# Antibody Variants Against an Integron Gene Cassette Protein

The target is an integron gene cassette protein, and the binder is an antibody Fv.

Target sequence: MEATAQQVAEWMVSEIQAKGVVHQSDVIAYVRAHFGEAFVFVNERGNASLDKEVKKAFRKLHRGRIAWDRDGFCWGWT

Starting heavy and light chains, each numbered sequentially: VH: QVQLVQSGGGVVQPGRSLKLSCLASGYSISSYVMNWVKQRPGRGLEWIGRINSFMDVTHYNQDFKDRFTISRDKSKNTLYLQMNSLRPEDTAVYYCARNLHSSGLDWGQGTLVTVSS VL: DIQMTQSPSTLSASVGDRVTITCKASENIYSFLSWYQQKPGKAPKLLIYGASNLETGVPSRFSGSGSGTDFTLTISSLQPDDFATYYCGQAFGDSVTFGQGTKVEVK

Structure prediction before any mutation:
């Protein structure tokens, strides 16, 4: 069974809703391990990042209710 | 082992205030979103609101926003529901609940509040 | 707020019956739906999360299906312990909302 960007995004939203705050590094590690390498890429700076389609689906799902903290590299549910 | 142990209920007169407590053990209340839910006798479940204890951010059902306040004390690992200007229709069992995976709820045992003249 | 409509309100059944309870959301909630069991005098107990995932310790006769707006809880072979009231609840919207409940009682 192949995972989809929608499924990854739904997991992300549900995890943030449960814990209130979730760190990006933990999300990337989980996505790589449980959904697959296709949803993670290494950018020009050598940092792991989520695939564009995952980010798009994620923004659509949370509709601004999840805030990004650039200093802490985490998402928080407001 | 995770537990939510509730206290602070009782019988109060209309117009009075009451503060309910929910003691968490087995985890930090800063690590999970916490909720309060109301259930009137013989009726369904009505969500009051939630708190993200780490960010100290609350969100309320508009029906409760003016009279009910959710707070916490991190040092006591305890969640509170402050209920003001109580009315007979506030007679209910009040549950605290922790968000789990996929925002499913894990519930405390509930506490009865009776508002009666 | 997202309205959750649960049916039936009451269901009479015998031990061994297949029981189906439905829950309909007023708008797309994707898979952000949970099912709870509640017995008199007790707190609700989580059965199903994420529409279809069985919570640890819940018997395998319980299953959930659906996504979007239409969701189903199924008990494949009703047991004496399963006579209770069942609620669906959604957590996609700004507020959490619940169905009105389905009481499963002895026929």
């Amino acid at each position: 069974m192949e995972a989809t960007a929608q499924q990854v995004a739904e997991w992300m939203v549900s995890e943030i809703q449960a814990k209130g705050v979730v760190h990006q590094s933990d999300v990337i590690a989980y996505v790589r391990a449980h959904f697959g390498e296709a949803f993670v890429f290494v950018n020009e700076r050598g940092n792991a990042s989520l695939d564009k389609e995952v980010k798009k689906a994620f923004r659509k799902l949370h509709r601004g209710r999840i805030a990004w903290d650039r200093d802490g590299f985490c998402w928080g549910w407001t | 082992q995770v537990q939510l142990v509730q206290s602070g209920g009782g019988v109060v007169q209309p117009g009075r205030s009451l503060k309910l407590s929910c003691l968490a053990s087995g985890y930090s209340i800063s690590s999970y979103v916490m909720n309060w839910v109301k259930q009137r006798p013989g009726r369904g479940l009505e969500w009051i609101g939630r708190i993200n204890s780490f960010m100290d951010v609350t969100h309320y059902n508009q029906d409760f926003k003016d009279r009910f306040t959710i707070s916490r004390d991190k040092s006591k690992n305890t969640l509170y529901l402050q209920m003001n200007s109580l009315r007979p229709e506030d007679t209910a069992v009040y549950y605290c609940a922790r968000n789990l995976h996929s925002s499913g709820l894990d519930w405390g045992q509930g506490t009865l509040v009776t508002v009666s003249s | 707020d997202i309205q959750m409509t649960q049916s039936p309100s009451t269901l009479s059944a015998s031990v061994g019956d297949r029981v189906t309870i439905t829950c309909k959301a007023s708008e797309n909630i994707y898979s952000f739906l949970s099912w709870y069991q509640q017995k008199p005098g007790k707190a609700p107990k989580l059965l199903i999360y994420g529409a279809s995932n069985l919570e640890t310790g819940v018997p395998s006769r319980f299953s959930g299906s659906g996504s979007g707006t239409d969701f189903t809880l199924t008990i494949s072979s009703l047991q004496p312990d399963d006579f209770a009231t069942y609620y669906c609840g959604q957590a996609f919207g700004d507020s959490v909302t619940f169905g009105q409940g389905t009481k499963v009682e002895v026929k």

Every structure and every binding outcome below is computed; none has been measured.

## 1. Heavy N52H with heavy S102L

Heavy Asn52, in CDR-H2, hydrogen-bonds through its side chain to the backbone of target Gly20 and Trp77 and packs against Gly20. Heavy Ser102, in CDR-H3, only grazes target Ser14. Affinity annotation (N52H, S102L): a large predicted decline from the starting design, which stays the current lead. His52 keeps the bond to Trp77 but loses Gly20, while Leu102 now packs against Ser14. Heavy Met55 and Val57 also lose their packing. Perhaps the bulkier histidine fits less well beside small Gly20, but the two substitutions are not separated.

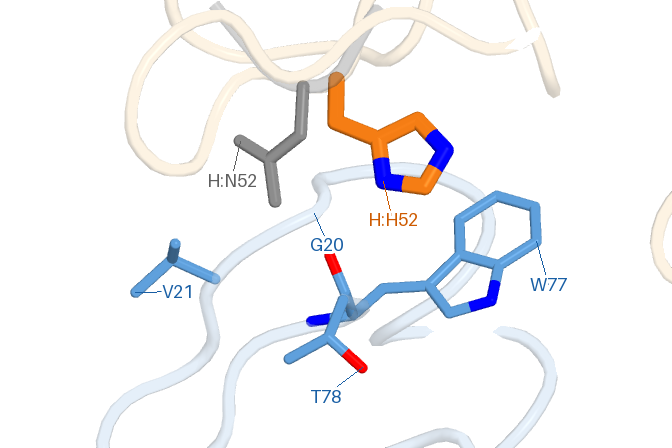
Close-up of heavy N52H, with the old side chain in gray, the new one in orange and the target's Gly20, Val21, Trp77 and Thr78 in blue. Here and below, any dashes link polar atoms that lie close in one sampled model; the text goes by what most predictions agree on, which may be fewer bonds.

## 2. Heavy L100Y with light D94E

Heavy Leu100, in CDR-H3, makes slight contact with target Ala18. Light Asp94, in CDR-L3, forms a salt bridge with target Arg65, a loop residue. For the variant carrying L100Y and D94E, predicted affinity is matched to the current lead, which is kept. Tyr100 touches Ala18 as lightly as leucine did. Glu94 packs against Arg65 without the salt bridge, while light Glu27 gains one with target Arg63. That new charge pair may offset the lost one.

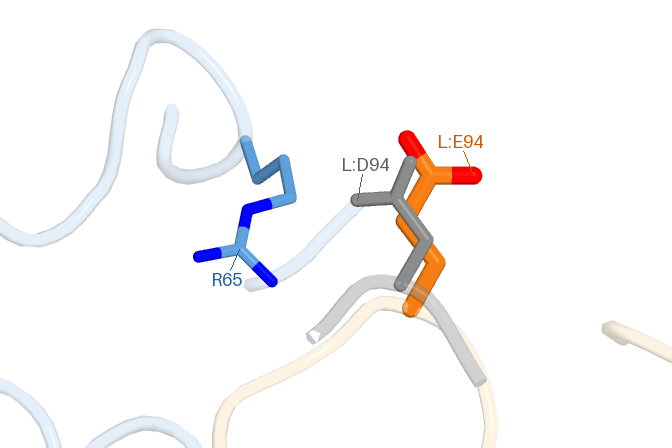
Close-up of light D94E beside the target's Arg65.

## 3. Heavy V57S with light F92Y

Heavy Val57, in CDR-H2, packs against target Thr78. Light Phe92, in CDR-L3, packs against target Leu61, and its backbone hydrogen-bonds to Arg65. The predicted consequence of V57S and F92Y for complex formation with the target is no real difference, so the current lead stands. Ser57 makes only light contact with Trp77 and Thr78. Tyr92 keeps both of the old contacts and adds a side-chain hydrogen bond to the backbone of Leu61. Tyrosine is aromatic like phenylalanine, which probably explains why the packing survives.

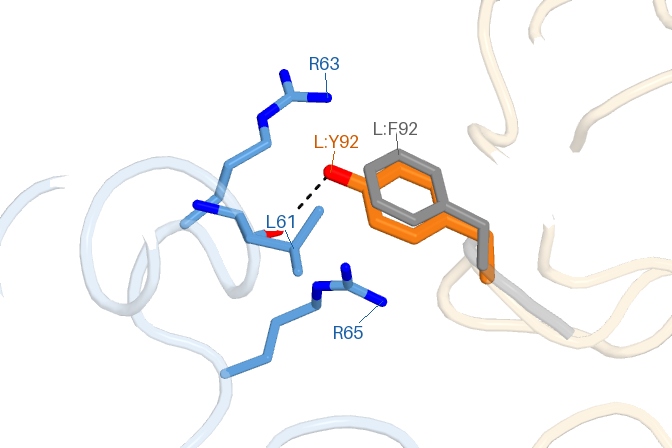
Close-up of light F92Y with the target's Leu61, Arg63 and Arg65.

## 4. Heavy Y32V with light A91Q

Heavy Tyr32, in CDR-H1, lies against target Lys19, at the end of a helix. Light Ala91, in CDR-L3, hydrogen-bonds to target Gln17 through its backbone. It seems that the Y32V, A91Q variant binds the target less strongly than the current lead, by prediction, and it is dropped. Val32 has little contact with Ala18 or Lys19. Gln91 keeps the backbone bond, and light Glu27 again pairs with Arg63. The smaller valine probably offers Lys19 too little surface, though A91Q is not cleared of blame.

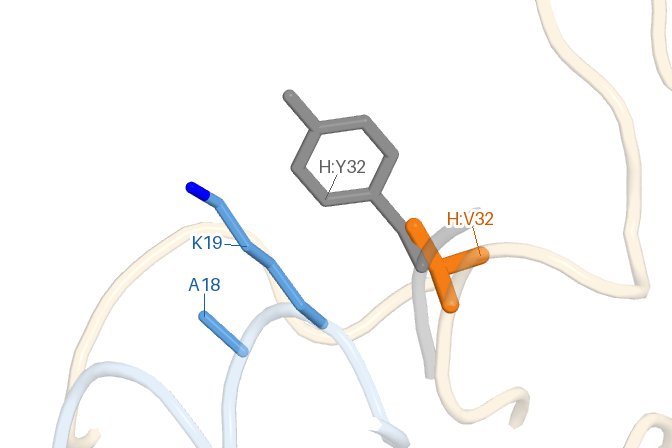
Close-up of heavy Y32V with the target's Ala18 and Lys19.

## 5. Light S31E with light F32Y

Both positions are in CDR-L1. Light Ser31 just reaches target Glu10, while light Phe32 packs against Glu10, Val13 and Ser14 on the target's helical face. Affinity annotation (S31E, F32Y): a large predicted decline from the current lead, which is unchanged. The model does not place either new side chain reliably, so the contacts cannot explain the result. One possibility is that Glu31 brings negative charge near the target's own Glu10.

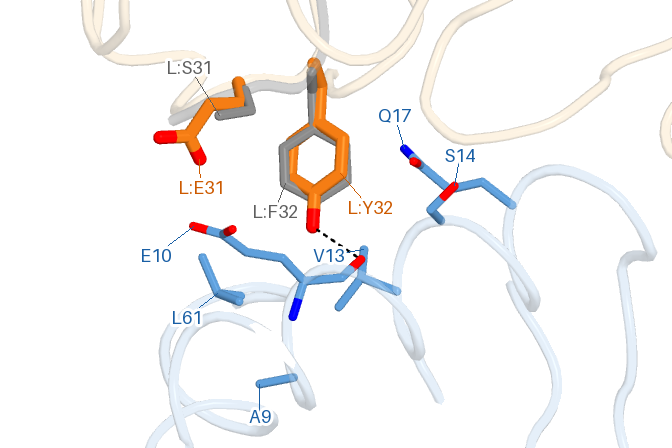
Close-up of light S31E and F32Y with the target's Ala9, Glu10, Val13, Ser14, Gln17 and Leu61.

## 6. Heavy V57I with heavy H101S

Heavy Val57 again starts out packed against target Thr78. Heavy His101, in CDR-H3, has only a glancing contact with target Ala18. For the variant carrying V57I and H101S, predicted affinity is increased relative to the current lead, and both substitutions are carried forward. Ile57 retains the packing on Thr78. Ser101 forms a hydrogen bond with target Glu15. That polar contact with an acidic residue is a plausible source of the gain, but the pair was tested together.

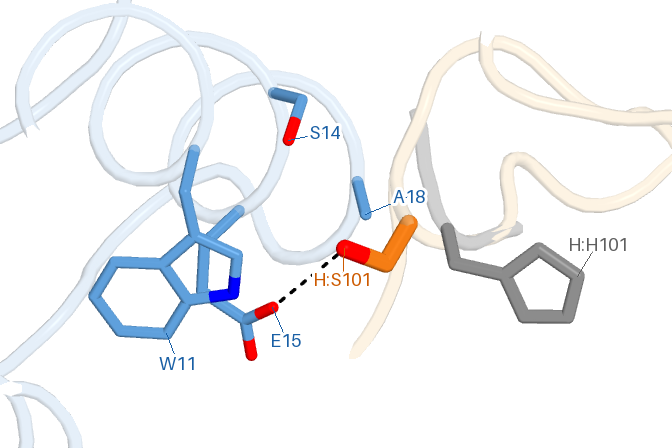
Close-up of heavy H101S with the target's Trp11, Ser14, Glu15 and Ala18.

## 7. Heavy Y32F with heavy V33P

Heavy Tyr32 packs against target Lys19. Its neighbor Val33 pairs backbone to backbone with target Ala18 and packs against Ala18 and Trp77. The predicted consequence of Y32F and V33P for complex formation with the target is a large loss, and the current lead remains. Phe32 still packs against Lys19. Pro33 packs against Lys19, Gly20 and Trp77 but has no backbone bond to Ala18. Heavy Asn52 also shifts, giving up Gly20 for Thr78. Proline's rigid ring is probably ill suited to the backbone pairing.

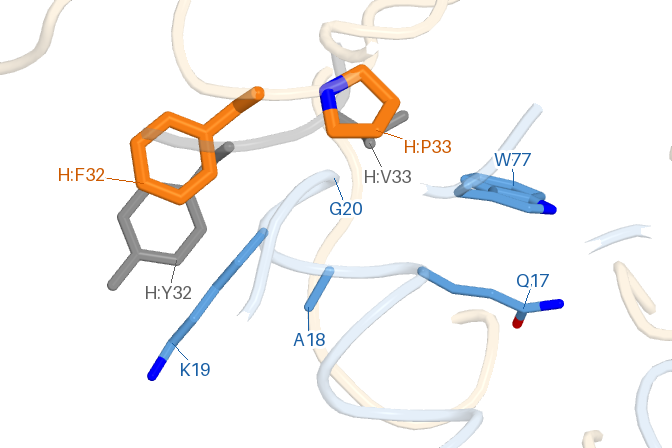
Close-up of heavy Y32F and V33P with the target's Gln17, Ala18, Lys19, Gly20 and Trp77.

## 8. Heavy F54K with light G93D

Heavy Phe54, in CDR-H2, packs against target Val21, a strand residue. Light Gly93, in CDR-L3, lightly touches target Arg65. It seems that the F54K, G93D variant binds the target more strongly than the current lead, by prediction, so both substitutions are kept. Lys54 still packs against Val21 and adds a side-chain hydrogen bond to its backbone. Asp93 makes light contact with Arg65 and Trp77, and light Glu27 forms a salt bridge with Arg63. Added polar and charged contacts may account for the gain; the share of each substitution is unknown.

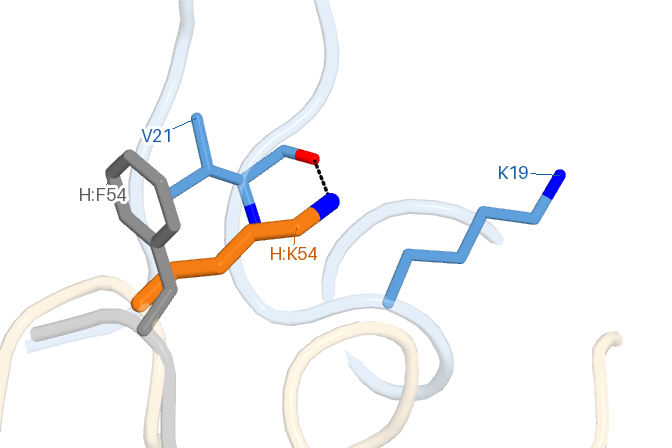
Close-up of heavy F54K with the target's Lys19 and Val21.

## 9. Heavy S101I with light F92E

Heavy Ser101 hydrogen-bonds to target Glu15. In the current lead, light Phe92 packs against target Arg63, and its backbone hydrogen-bonds to Arg65. Affinity annotation (S101I, F92E): a large predicted decline from the current lead, which is retained. Ile101 packs against Glu15 but cannot hydrogen-bond through its side chain. Glu92 forms a salt bridge with Arg63 and keeps the backbone bond, yet light Glu27 loses its own pairing with Arg63. The new charge pair may therefore replace an old one rather than add to it.

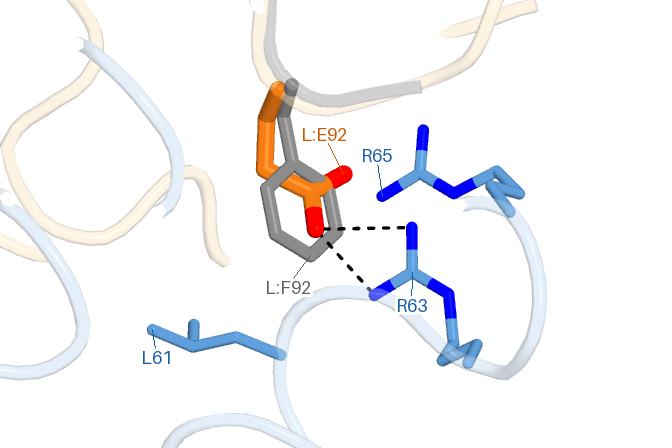
Close-up of light F92E with the target's Leu61, Arg63 and Arg65.

## 10. Heavy N52L with heavy N99S

Heavy Asn52 bonds to the backbone of target Gly20 and Trp77. Heavy Asn99, in CDR-H3, bonds through its side chain to the backbone of target Gln17 and packs against Ala18. For the variant carrying N52L and N99S, predicted affinity is greatly decreased relative to the current lead, which holds its place. Leu52 packs against Trp77 but makes no hydrogen bond, and Ser99 has only faint contact with Gln17 and Ala18. Lys54 and Met55 lose packing too. Losing polar contacts at both sites is a likely cause.

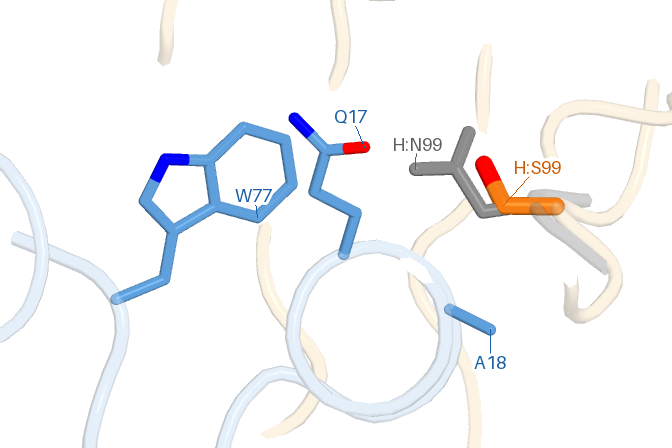
Close-up of heavy N99S with the target's Gln17, Ala18 and Trp77.

## 11. Heavy S30T with heavy S31E

These neighbors are in CDR-H1. Heavy Ser30 has no steady contact with the target, and heavy Ser31 skims Ala18 and Lys19. The predicted consequence of S30T and S31E for complex formation with the target is no real difference, and the current lead is kept. Thr30 comes just within reach of Lys19, and Glu31 touches the same two residues as lightly as serine did. With so little contact before or after, a small effect is unsurprising.

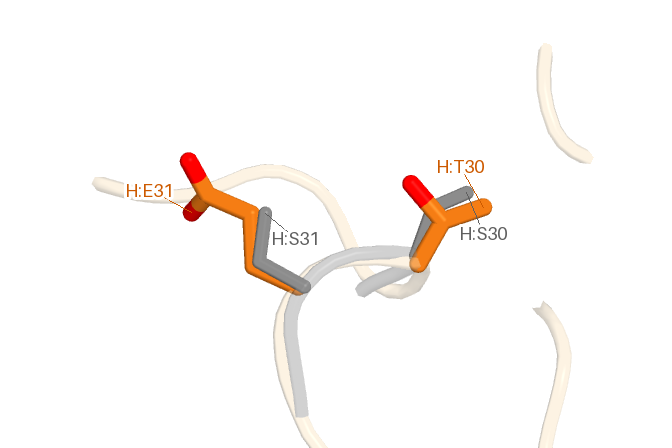
Close-up of heavy S30T and S31E, with no target residue close enough to be drawn.

## 12. Heavy S31A with light F32Y

Heavy Ser31 makes its slight contact with target Ala18 and Lys19. Light Phe32 packs against target Glu10, Val13 and Ser14. It seems that the S31A, F32Y variant binds the target about as strongly as the current lead, by prediction, and the lead does not change. Ala31 behaves as serine did. Tyr32 keeps all the packing and adds a side-chain hydrogen bond to the backbone of Glu10. Tyrosine is thus tolerated here, which casts more suspicion on light S31E for the loss in the fifth variant.

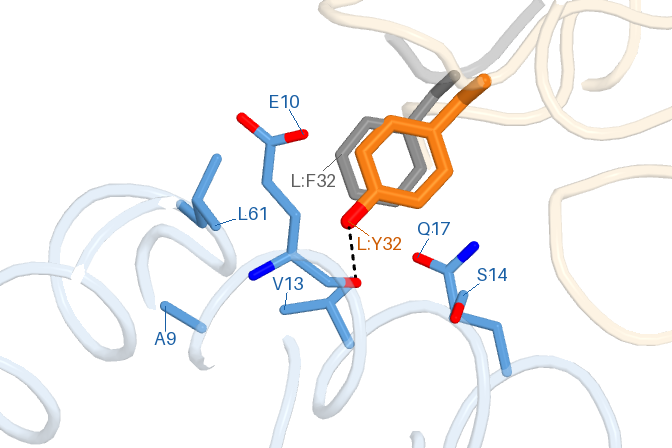
Close-up of light F32Y with the target's Ala9, Glu10, Val13, Ser14, Gln17 and Leu61.

## 13. Heavy S31M with heavy H59Q

Heavy Ser31 is still a marginal contact. Heavy His59, in CDR-H2, hydrogen-bonds through its side chain to the backbone of target Thr78. Affinity annotation (S31M, H59Q): a predicted decline from the current lead, which stays in place. Met31 touches Ala18 and Lys19 no more than serine did. Gln59 loses the hydrogen bond and barely meets Thr78. That lost bond is the likelier cause, although S31M was not tested alone.

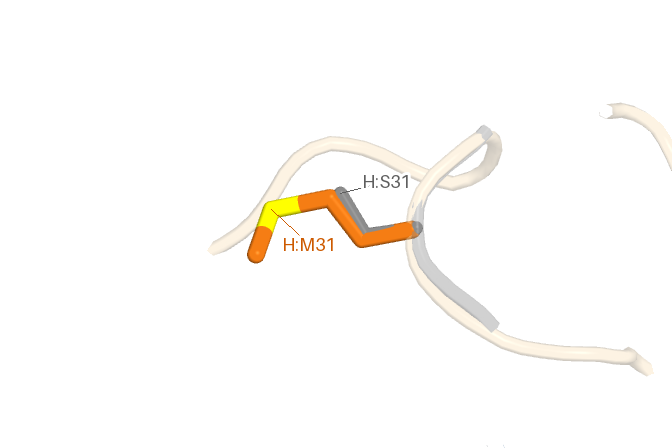
Close-up of heavy S31M, with no target residue close enough to be drawn.

## 14. Heavy M55Y with light D94S

Heavy Met55, in CDR-H2, packs against target Val21, Gly76 and Trp77. Light Asp94 packs against target Arg65. For the variant carrying M55Y and D94S, predicted affinity is greatly decreased relative to the current lead, which is unchanged. Tyr55 packs against Val21 alone, and Ser94 hardly touches Arg65. The loss of nonpolar packing at 55 and of negative charge at 94 may both contribute.

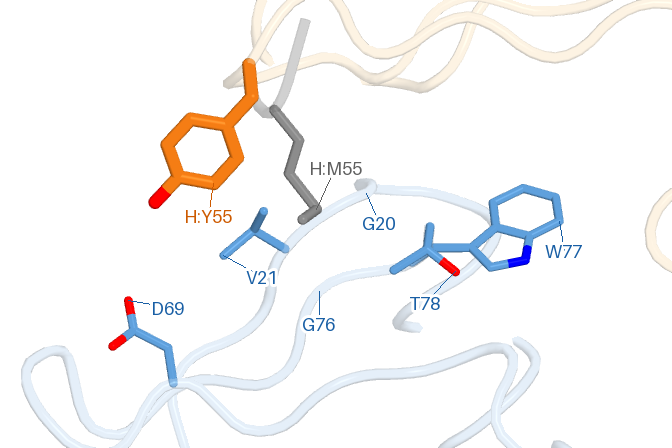
Close-up of heavy M55Y with the target's Gly20, Val21, Asp69, Gly76, Trp77 and Thr78.

## 15. Heavy I57S with light S95P

Heavy Ile57 packs against target Thr78, while light Ser95, in CDR-L3, has no steady contact with the target. The predicted consequence of I57S and S95P for complex formation with the target is no real difference, and the current lead is kept. Ser57 only brushes Trp77 and Thr78, and Pro95 also makes no steady contact. Light Asp93 takes over the salt bridge to Arg63 from Glu27, which may help offset the lost packing.

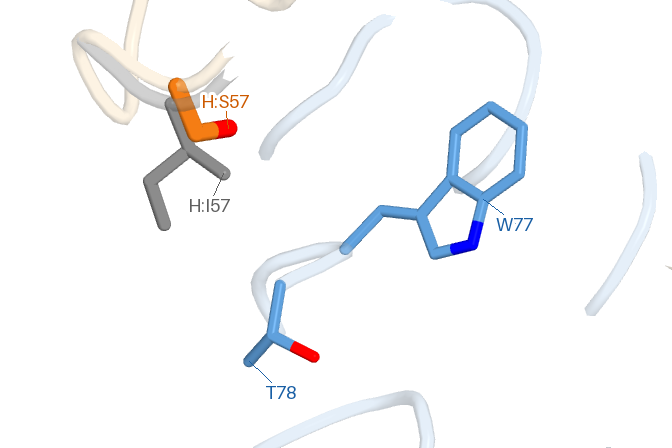
Close-up of heavy I57S with the target's Trp77 and Thr78.

## The best design

The overall best by prediction is the variant from trial 8. It differs from the start by heavy F54K, V57I and H101S and light G93D.

Final heavy and light chains: VH: QVQLVQSGGGVVQPGRSLKLSCLASGYSISSYVMNWVKQRPGRGLEWIGRINSKMDITHYNQDFKDRFTISRDKSKNTLYLQMNSLRPEDTAVYYCARNLSSSGLDWGQGTLVTVSS VL: DIQMTQSPSTLSASVGDRVTITCKASENIYSFLSWYQQKPGKAPKLLIYGASNLETGVPSRFSGSGSGTDFTLTISSLQPDDFATYYCGQAFDDSVTFGQGTKVEVK

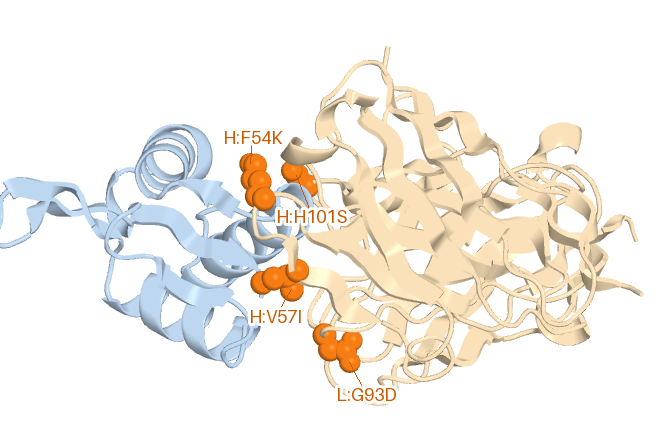
The whole final complex, with the target in pale blue, the binder in pale orange and the side chains that differ from the start as orange spheres.

## What this target wants from a binder

The predictions favor a heavy chain that meets the target's backbone with polar side chains. Asn52 serves Gly20 and Trp77, and both of its replacements, histidine and leucine, came with large losses. Asn99 and His59 play similar parts at Gln17 and Thr78, though each was changed only alongside another residue. Val33 should keep its backbone pairing with Ala18, so proline is best avoided there.

Around these bonds, Met55 supplies nonpolar packing on Val21, Gly76 and Trp77. An aromatic residue at heavy 32 covers Lys19 better than valine does. Lysine at 54 and serine at 101 arrived with predicted gains, the latter facing Glu15, but neither was isolated. Heavy 57 is forgiving: serine was neutral there twice.

On the light chain, position 32 wants an aromatic ring, with phenylalanine or tyrosine accepted. Position 92 also accepts either, whereas glutamate there came with a large loss in a paired change. Acidic residues suit the area around Arg63 and Arg65, as at light 27 and 94, but extra acid near Glu10 is a risk. Heavy 30 and 31 have little contact with the target, and small changes there matter little.